# Editing a nanobody against ImmR

The target is ImmR, an HTH-type transcriptional regulator from Bacteroidota, and the sequence used may cover just one domain. The binder is a nanobody. All structures and binding effects described here are computed, and none has been measured.

Target sequence: METQALKELGRIIREKREEKGLTQIEVADKAELDRNYIGMVERGERNPSYLSLIKIAKGLNITVDQLIKP

Starting nanobody: QVQLVESVGGLVQPGDSLRLSCAASGPTSSIKGVAWFRQVPGKEREFVSHINRNGLIIYADSVEGRFTISRDSAKRTVYLQMNTLAPEDTAAYYCAAMTGGFRYLFEVIGYDSWGQGTLVTVSS

A model of the two together, with the target as the first chain:
């Protein structure tokens, strides 16, 4: 079951990606993740693991802290 | 100061389950997130799982699918349900709270309140 927290995380990732002018494929390539994975996370369809979040943040050239609100 | 007390751990067999609790007291409304870390002697504490105030949950890859973090806000308690335990899960487990800021979610320095630690041993 998807949670509001997963939807919010996906929204923030999309926002940061769009601010950087990057496509989902470009982020996935930079993060060394499957090309469909970014889209699934942005839609709240995947709960990224610790390492996946670090990779996404690196692909966006931001810190993980910028993806998660308290 | 926020104070954290972990439940007693235990000695279990591979494949067993064990549930840890982390009871918080003091100014618990200041808690922005709670994490579990674990430490094998001679190694650095390593991230296990995090739950923030908004209910976002993150797991280390080595425990995802086997461990579940949860929170009972009425009891001011965070739990770690550990299923399918393996000898590699043997460690001292610590709960930690983030109250001063909301940064470094996966690192020890991000957490300013710590439990005493509890030993979980999975026989080999």
């Amino acid at each position: 079951m998807e949670t509001q927290a997963l939807k919010e995380l996906g929204r923030i990732i999309r926002e940061k990606r769009e601010e950087k002018g990057l496509t989902q494929i470009e982020v996935a390539d930079k993060a060394e993740l499957d090309r469909n994975y970014i889209g699934m996370v942005e839609r709240g369809e995947r709960n990224p693991s610790y390492l996946s979040l670090i990779k996404i943040a690196k692909g966006l050239n931001i810190t993980v802290d910028q993806l998660i609100k308290p | 100061q926020v104070q954290l007390v972990e439940s007693v751990g235990g000695l279990v067999q591979p494949g067993d389950s064990l549930r840890l609790s982390c009871a918080a007291s003091g100014p618990t409304s200041s808690i922005k997130g709670v994490a579990w870390f674990r430490q094998v002697p001679g190694k650095e504490r390593e991230f296990v799982s995090h739950i923030n105030r908004n209910g976002l949950i993150i797991y280390a890859d080595s425990v995802e699918g086997r461990f579940t973090i949860s929170r009972d806000s009425a009891k001011r308690t965070v739990y770690l349900q550990m299923n399918t335990l393996a000898p590699e899960d043997t460690a001292a487990y610590y709960c930690a709270a983030m109250t001063g800021g909301f940064r470094y979610l996966f690192e020890v320095i991000g957490y300013d309140s710590w439990g005493q630690g509890t030993l979980v041993t999975v026989s080999s």

Numbering runs sequentially along each chain, without an antibody scheme. In the starting design, the nanobody's CDR2 loop hydrogen bonds to ImmR's Asn47, Tyr50, Lys69 and Pro70, largely through backbone atoms, and rests its Leu56 and Ile58 on hydrophobic side chains. CDR3 covers target Tyr50, Ile54, Val64, Asp65 and the tail from Ile68 to Pro70, which CDR1's Lys32 also reaches. From the framework, Phe47 meets target Tyr50, while Asp61 hydrogen bonds to target Ser49 and the Leu51 backbone.

Each design edits the best nanobody so far, called the parent, and is compared with it.

Design 1. The edit is phenylalanine 102 to tyrosine, at a CDR3 ring lying against ImmR's Ile68, Lys69 and Pro70. It is predicted to be deleterious. No reliable pose emerges, so poor accommodation of the added hydroxyl is only a guess.

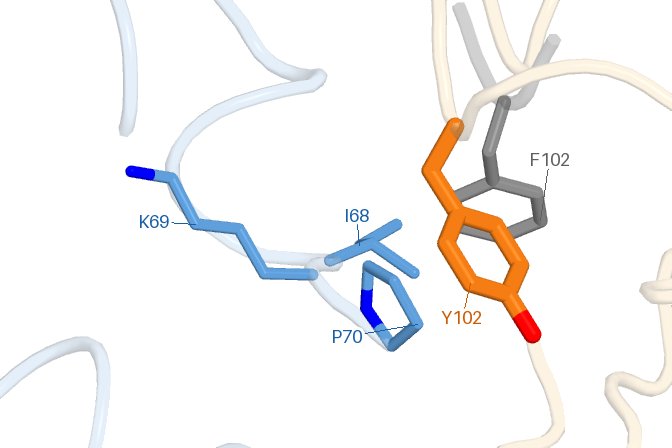
Phenylalanine 102 to tyrosine, with the old side chain gray, the new one orange, and target Ile68, Lys69 and Pro70 blue. In every panel, a dashed line is a polar contact in that particular model; the description keeps to bonds found in a majority of the models.

Design 2. Valine 108 to proline alters a CDR3 residue with no lasting target contact. The change is predicted to be neutral, and the parent stays. Proline makes no steady contact either, and the loop apparently tolerates its rigidity.

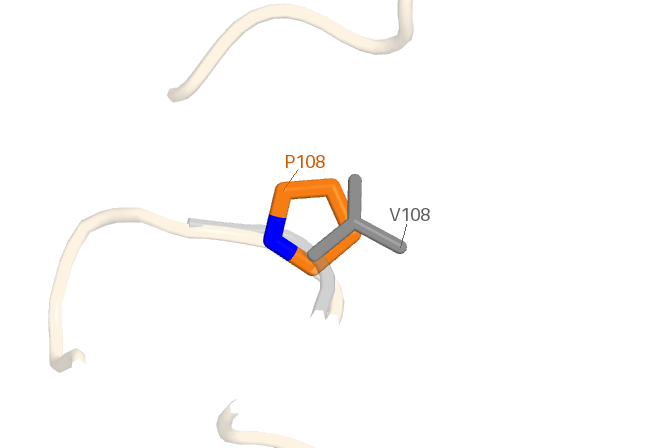
Valine 108 to proline, with no target residue near enough to draw.

Design 3. Isoleucine 57 to threonine changes a CDR2 residue whose backbone hydrogen bonds to target Asn47. By the score it is level with the parent, and it is not kept. Threonine preserves that bond and adds another to Asn47, which may merely replace a bond to water.

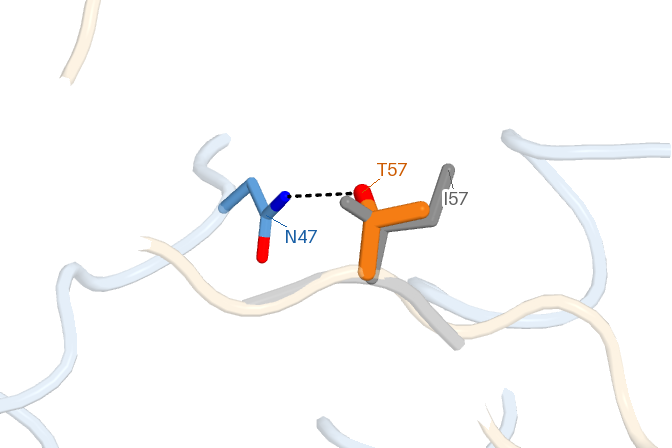
Isoleucine 57 to threonine, beside target Asn47.

Design 4. Arginine 53 to valine comes with isoleucine 57 to asparagine. The arginine grazes target Pro70, and the isoleucine's backbone bonds to target Asn47. This design is expected to be a weaker binder. It cannot be placed with confidence, and neither edit can be blamed individually.

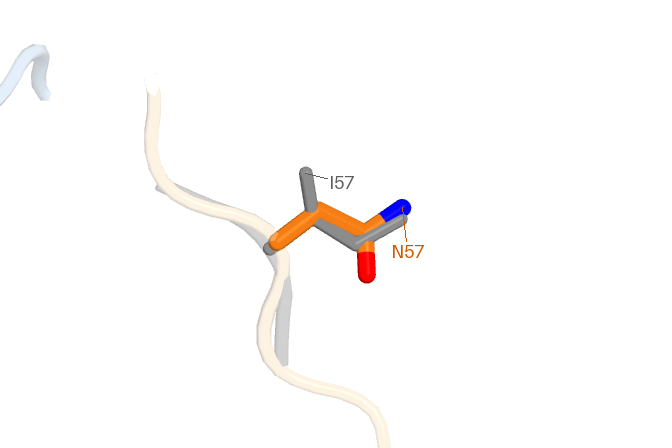
Isoleucine 57 to asparagine, laid onto the parent's pose, with no target residue close enough to show.

Design 5. Arginine 103 to tyrosine replaces a CDR3 side chain that leans on target Asp65 and forms a salt bridge with it. The edit is computed to be unfavorable. The pose is uncertain, but losing a positive charge beside the aspartate is a plausible cause.

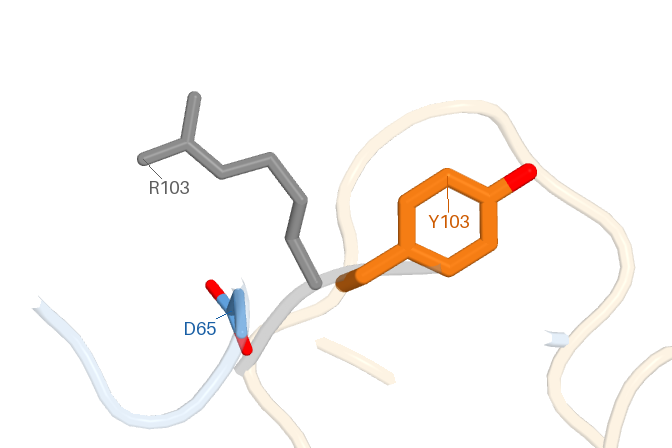
Arginine 103 to tyrosine, laid onto the parent's pose near target Asp65.

Design 6. Isoleucine 58 to methionine changes the CDR2 side chain resting on ImmR's Tyr50 and Leu53. The result is inferior by the score, with no dependable pose. A compact, branched side chain may suit this patch better than a long, flexible one.

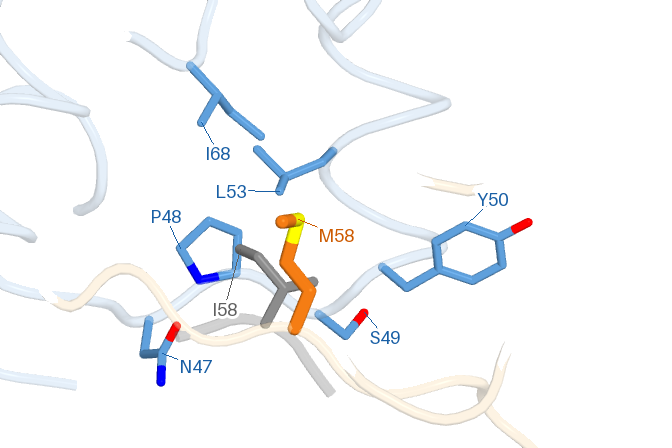
Isoleucine 58 to methionine, among target residues including Tyr50, Leu53 and Ile68.

Design 7. Phenylalanine 106 to leucine swaps out the CDR3 ring that meets target Tyr50, Ile54 and Val64. Binding is predicted to be weaker. The model gives no trustworthy placement, though leucine probably covers less of this hydrophobic surface than the ring does.

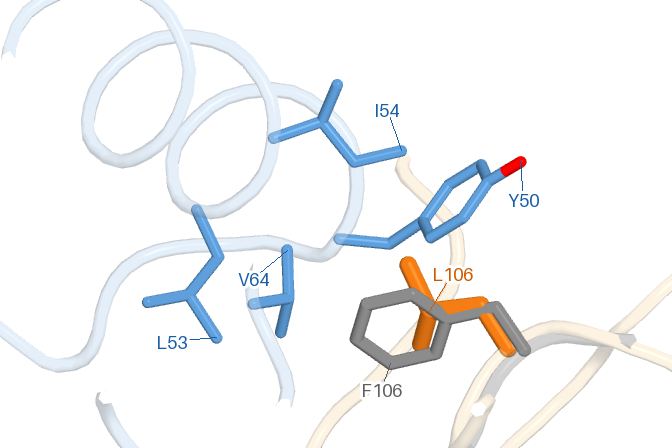
Phenylalanine 106 to leucine, laid onto the parent's pose by target Tyr50, Leu53, Ile54 and Val64.

Design 8. Arginine 53 to histidine is paired with phenylalanine 102 to glycine. The arginine brushes target Pro70, while the ring spans target Ile68, Lys69 and Pro70. Together the edits are predicted to be neutral, so the parent stands. Histidine has no steady contact, glycine only skims target Asp65 and Pro70, and the nanobody's Asn54 loses its bond to the Pro70 backbone. The ring may matter less than its contacts suggest, unless histidine compensates.

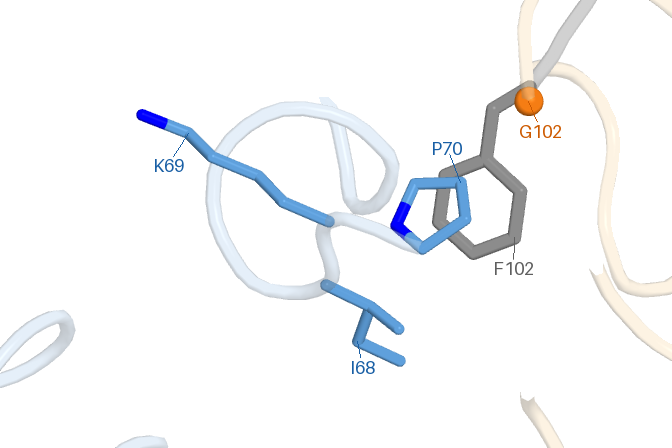
Phenylalanine 102 to glycine, beside target Ile68, Lys69 and Pro70.

Design 9. Arginine 53 to phenylalanine accompanies leucine 56 to proline. The arginine just reaches target Pro70, and the leucine nestles against target Ala5, Leu9 and Ile68. The pair is computed to be unfavorable and yields no convincing pose. Proline could cost hydrophobic contact and distort CDR2, but its effect is not isolated.

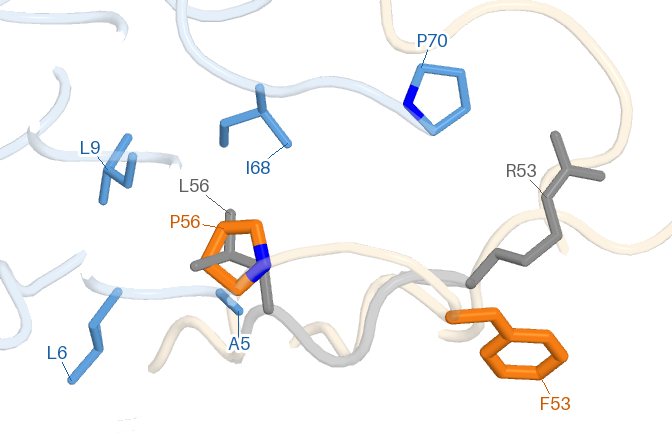
Leucine 56 to proline and arginine 53 to phenylalanine, laid onto the parent's pose with target Ala5, Leu6, Leu9, Ile68 and Pro70.

Design 10. Asparagine 52 to leucine replaces a CDR2 amide that hydrogen bonds to the backbone of target Lys69. The edit is predicted to be strongly beneficial, and this design becomes the parent. Leucine itself only grazes target Ile68. Elsewhere, nanobody Glu64 gains contact with target Ser49, and nanobody Phe106 with target Ile68. The nanobody's Lys32 and Asn54 let go of target Pro70, and its Arg103 stops packing against target Asp65. A nonpolar residue here may let the whole interface settle more comfortably, since its direct contact hardly explains so large a gain.

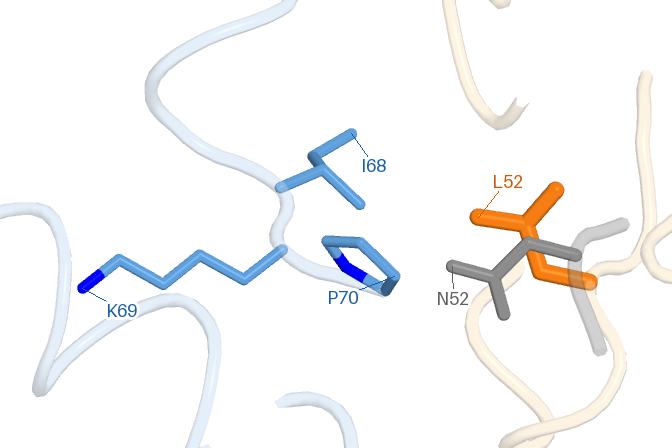
Asparagine 52 to leucine, near target Ile68, Lys69 and Pro70.

Design 11. Phenylalanine 102 to tyrosine is made in the new parent, where the ring still lies on target Ile68, Lys69 and Pro70. The design is inferior by the score. Tyrosine touches the same residues, so the contacts leave this unexplained, though the hydroxyl may be costly to shield from water.

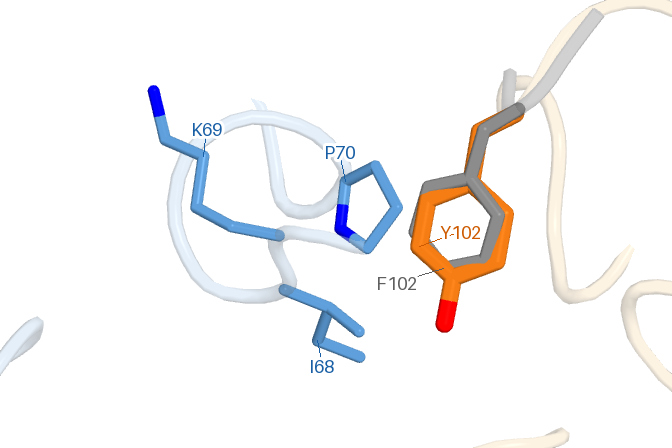
Phenylalanine 102 to tyrosine, against target Ile68, Lys69 and Pro70.

Design 12. Isoleucine 57 to threonine joins tyrosine 104 to methionine. The old residues hydrogen bond through their backbones to target Asn47 and Asp65, respectively. This design is expected to be a much weaker binder. Both bonds survive, so the contacts offer no explanation. Threonine's neutral showing in the earlier parent casts suspicion on methionine, which is not tested alone.

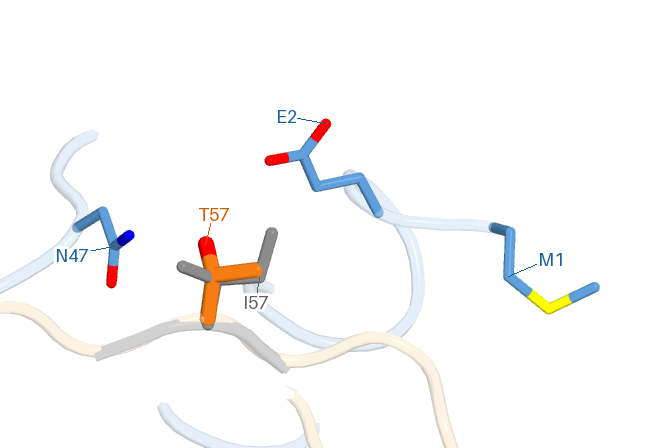
Isoleucine 57 to threonine, with target Met1, Glu2 and Asn47.

Design 13. Isoleucine 58 to tyrosine is combined with phenylalanine 102 to tyrosine. The isoleucine touches target Tyr50, and the phenylalanine covers target Ile68 through Pro70. The combination is predicted to be severely deleterious, and no reliable pose is found. The edit at 102 is already unfavorable alone, and a bulky ring at 58 may add crowding.

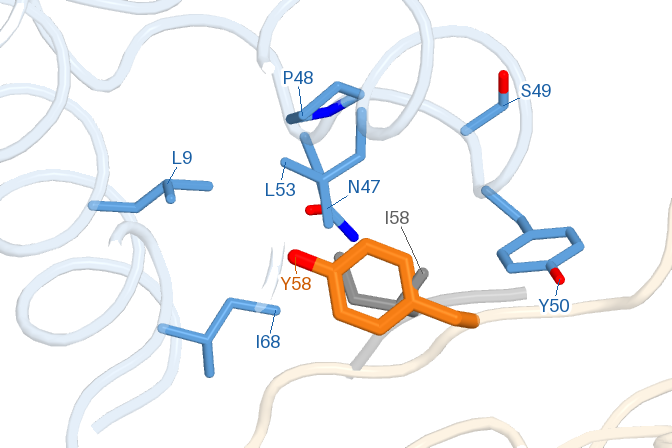
Isoleucine 58 to tyrosine, among target residues including Asn47, Tyr50, Leu53 and Ile68.

Design 14. Tyrosine 59 to isoleucine alters a CDR2 residue bonded backbone to backbone with target Tyr50. It is computed to be unfavorable. That bond holds, but nanobody Glu64 loses target Ser49, and nanobody Phe106 loses target Ile68. The tyrosine may help indirectly by positioning its surroundings.

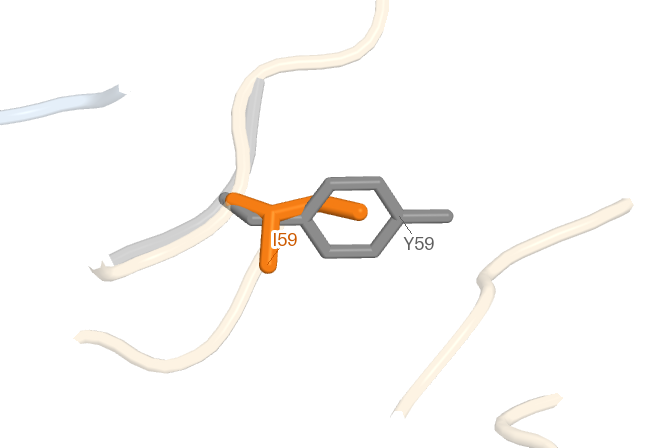
Tyrosine 59 to isoleucine, with no target residue within drawing distance.

Design 15. Leucine 105 to phenylalanine enlarges a CDR3 residue that sits on target Ile68 and bonds through its backbone to target Asp65. The design is superior by the score and becomes the parent. Phenylalanine keeps both interactions and also presses against Asp65, while nanobody Phe102 withdraws from target Ile68 and Lys69. The broader side chain probably fills this space more fully.

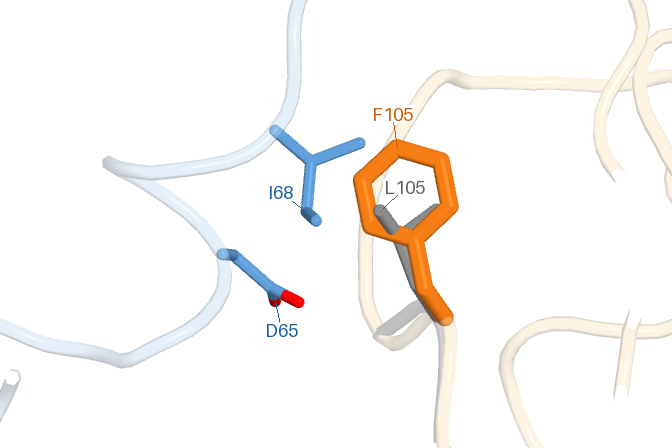
Leucine 105 to phenylalanine, beside target Asp65 and Ile68.

Design 16. Isoleucine 57 to arginine comes with phenylalanine 102 to glycine. In this parent, the isoleucine touches target Glu2 and bonds through its backbone to target Asn47, while the ring rests only on target Pro70. The design is expected to be a stronger binder, and both edits are kept. Arginine retains the backbone bond but not the Glu2 contact, glycine has no steady partner, and nanobody Lys32 returns to Pro70. A positive charge near Glu2 might help, although no salt bridge appears, or removing the ring might make room for Lys32. Neither edit can take sole credit.

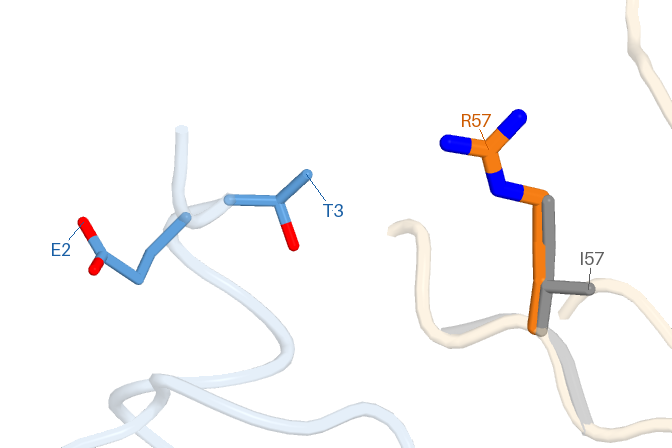
Isoleucine 57 to arginine, near target Glu2 and Thr3.

Design 16 is the best overall, far superior to the start by the score and with a confidently predicted interface. It carries asparagine 52 to leucine, isoleucine 57 to arginine, phenylalanine 102 to glycine and leucine 105 to phenylalanine.

Final nanobody: QVQLVESVGGLVQPGDSLRLSCAASGPTSSIKGVAWFRQVPGKEREFVSHILRNGLRIYADSVEGRFTISRDSAKRTVYLQMNTLAPEDTAAYYCAAMTGGGRYFFEVIGYDSWGQGTLVTVSS

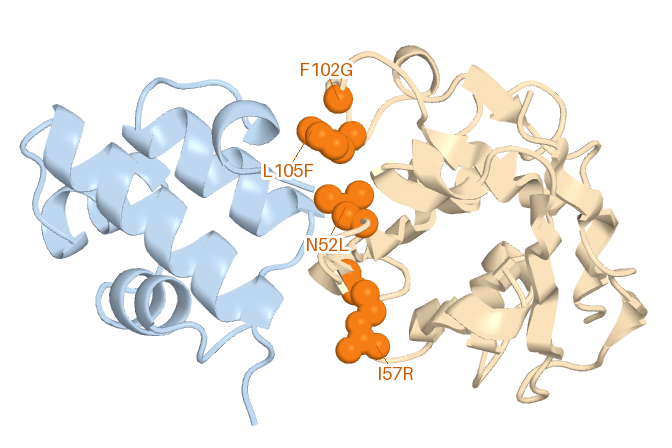
The final complex, with ImmR pale blue, the nanobody pale orange, and side chains that differ from the start as orange spheres.

Against ImmR, the predictions favor well-fitted hydrophobic side chains framed by backbone hydrogen bonds. In CDR2, that means leucine at 52 beside target Pro70, leucine at 56 on target Ala5 and Leu9, and compact isoleucine at 58 on target Tyr50. In CDR3, it means phenylalanine at 105 over target Asp65, Ile68 and Pro70, and another at 106 against target Tyr50, Leu53 and Val64.

The nanobody's backbone bonds to target Asn47 from position 57, to target Tyr50 from 59, and to target Asp65 from 104 and 105. Its Asn54 and Asp61, never edited, add polar anchors. Arginine at 57 and glycine at 102 are favored as a pair, in the presence of the other two retained edits.

The predictions argue against giving the nanobody tyrosine at 102, methionine at 58, isoleucine at 59, leucine at 106 or, at least in the starting design, tyrosine at 103. Proline at 56, asparagine at 57, tyrosine at 58, methionine at 104 and valine or phenylalanine at 53 are suspect, though seen only in paired edits. Even where the backbone makes the contact, as at 59, the side chain cannot be assumed free to change.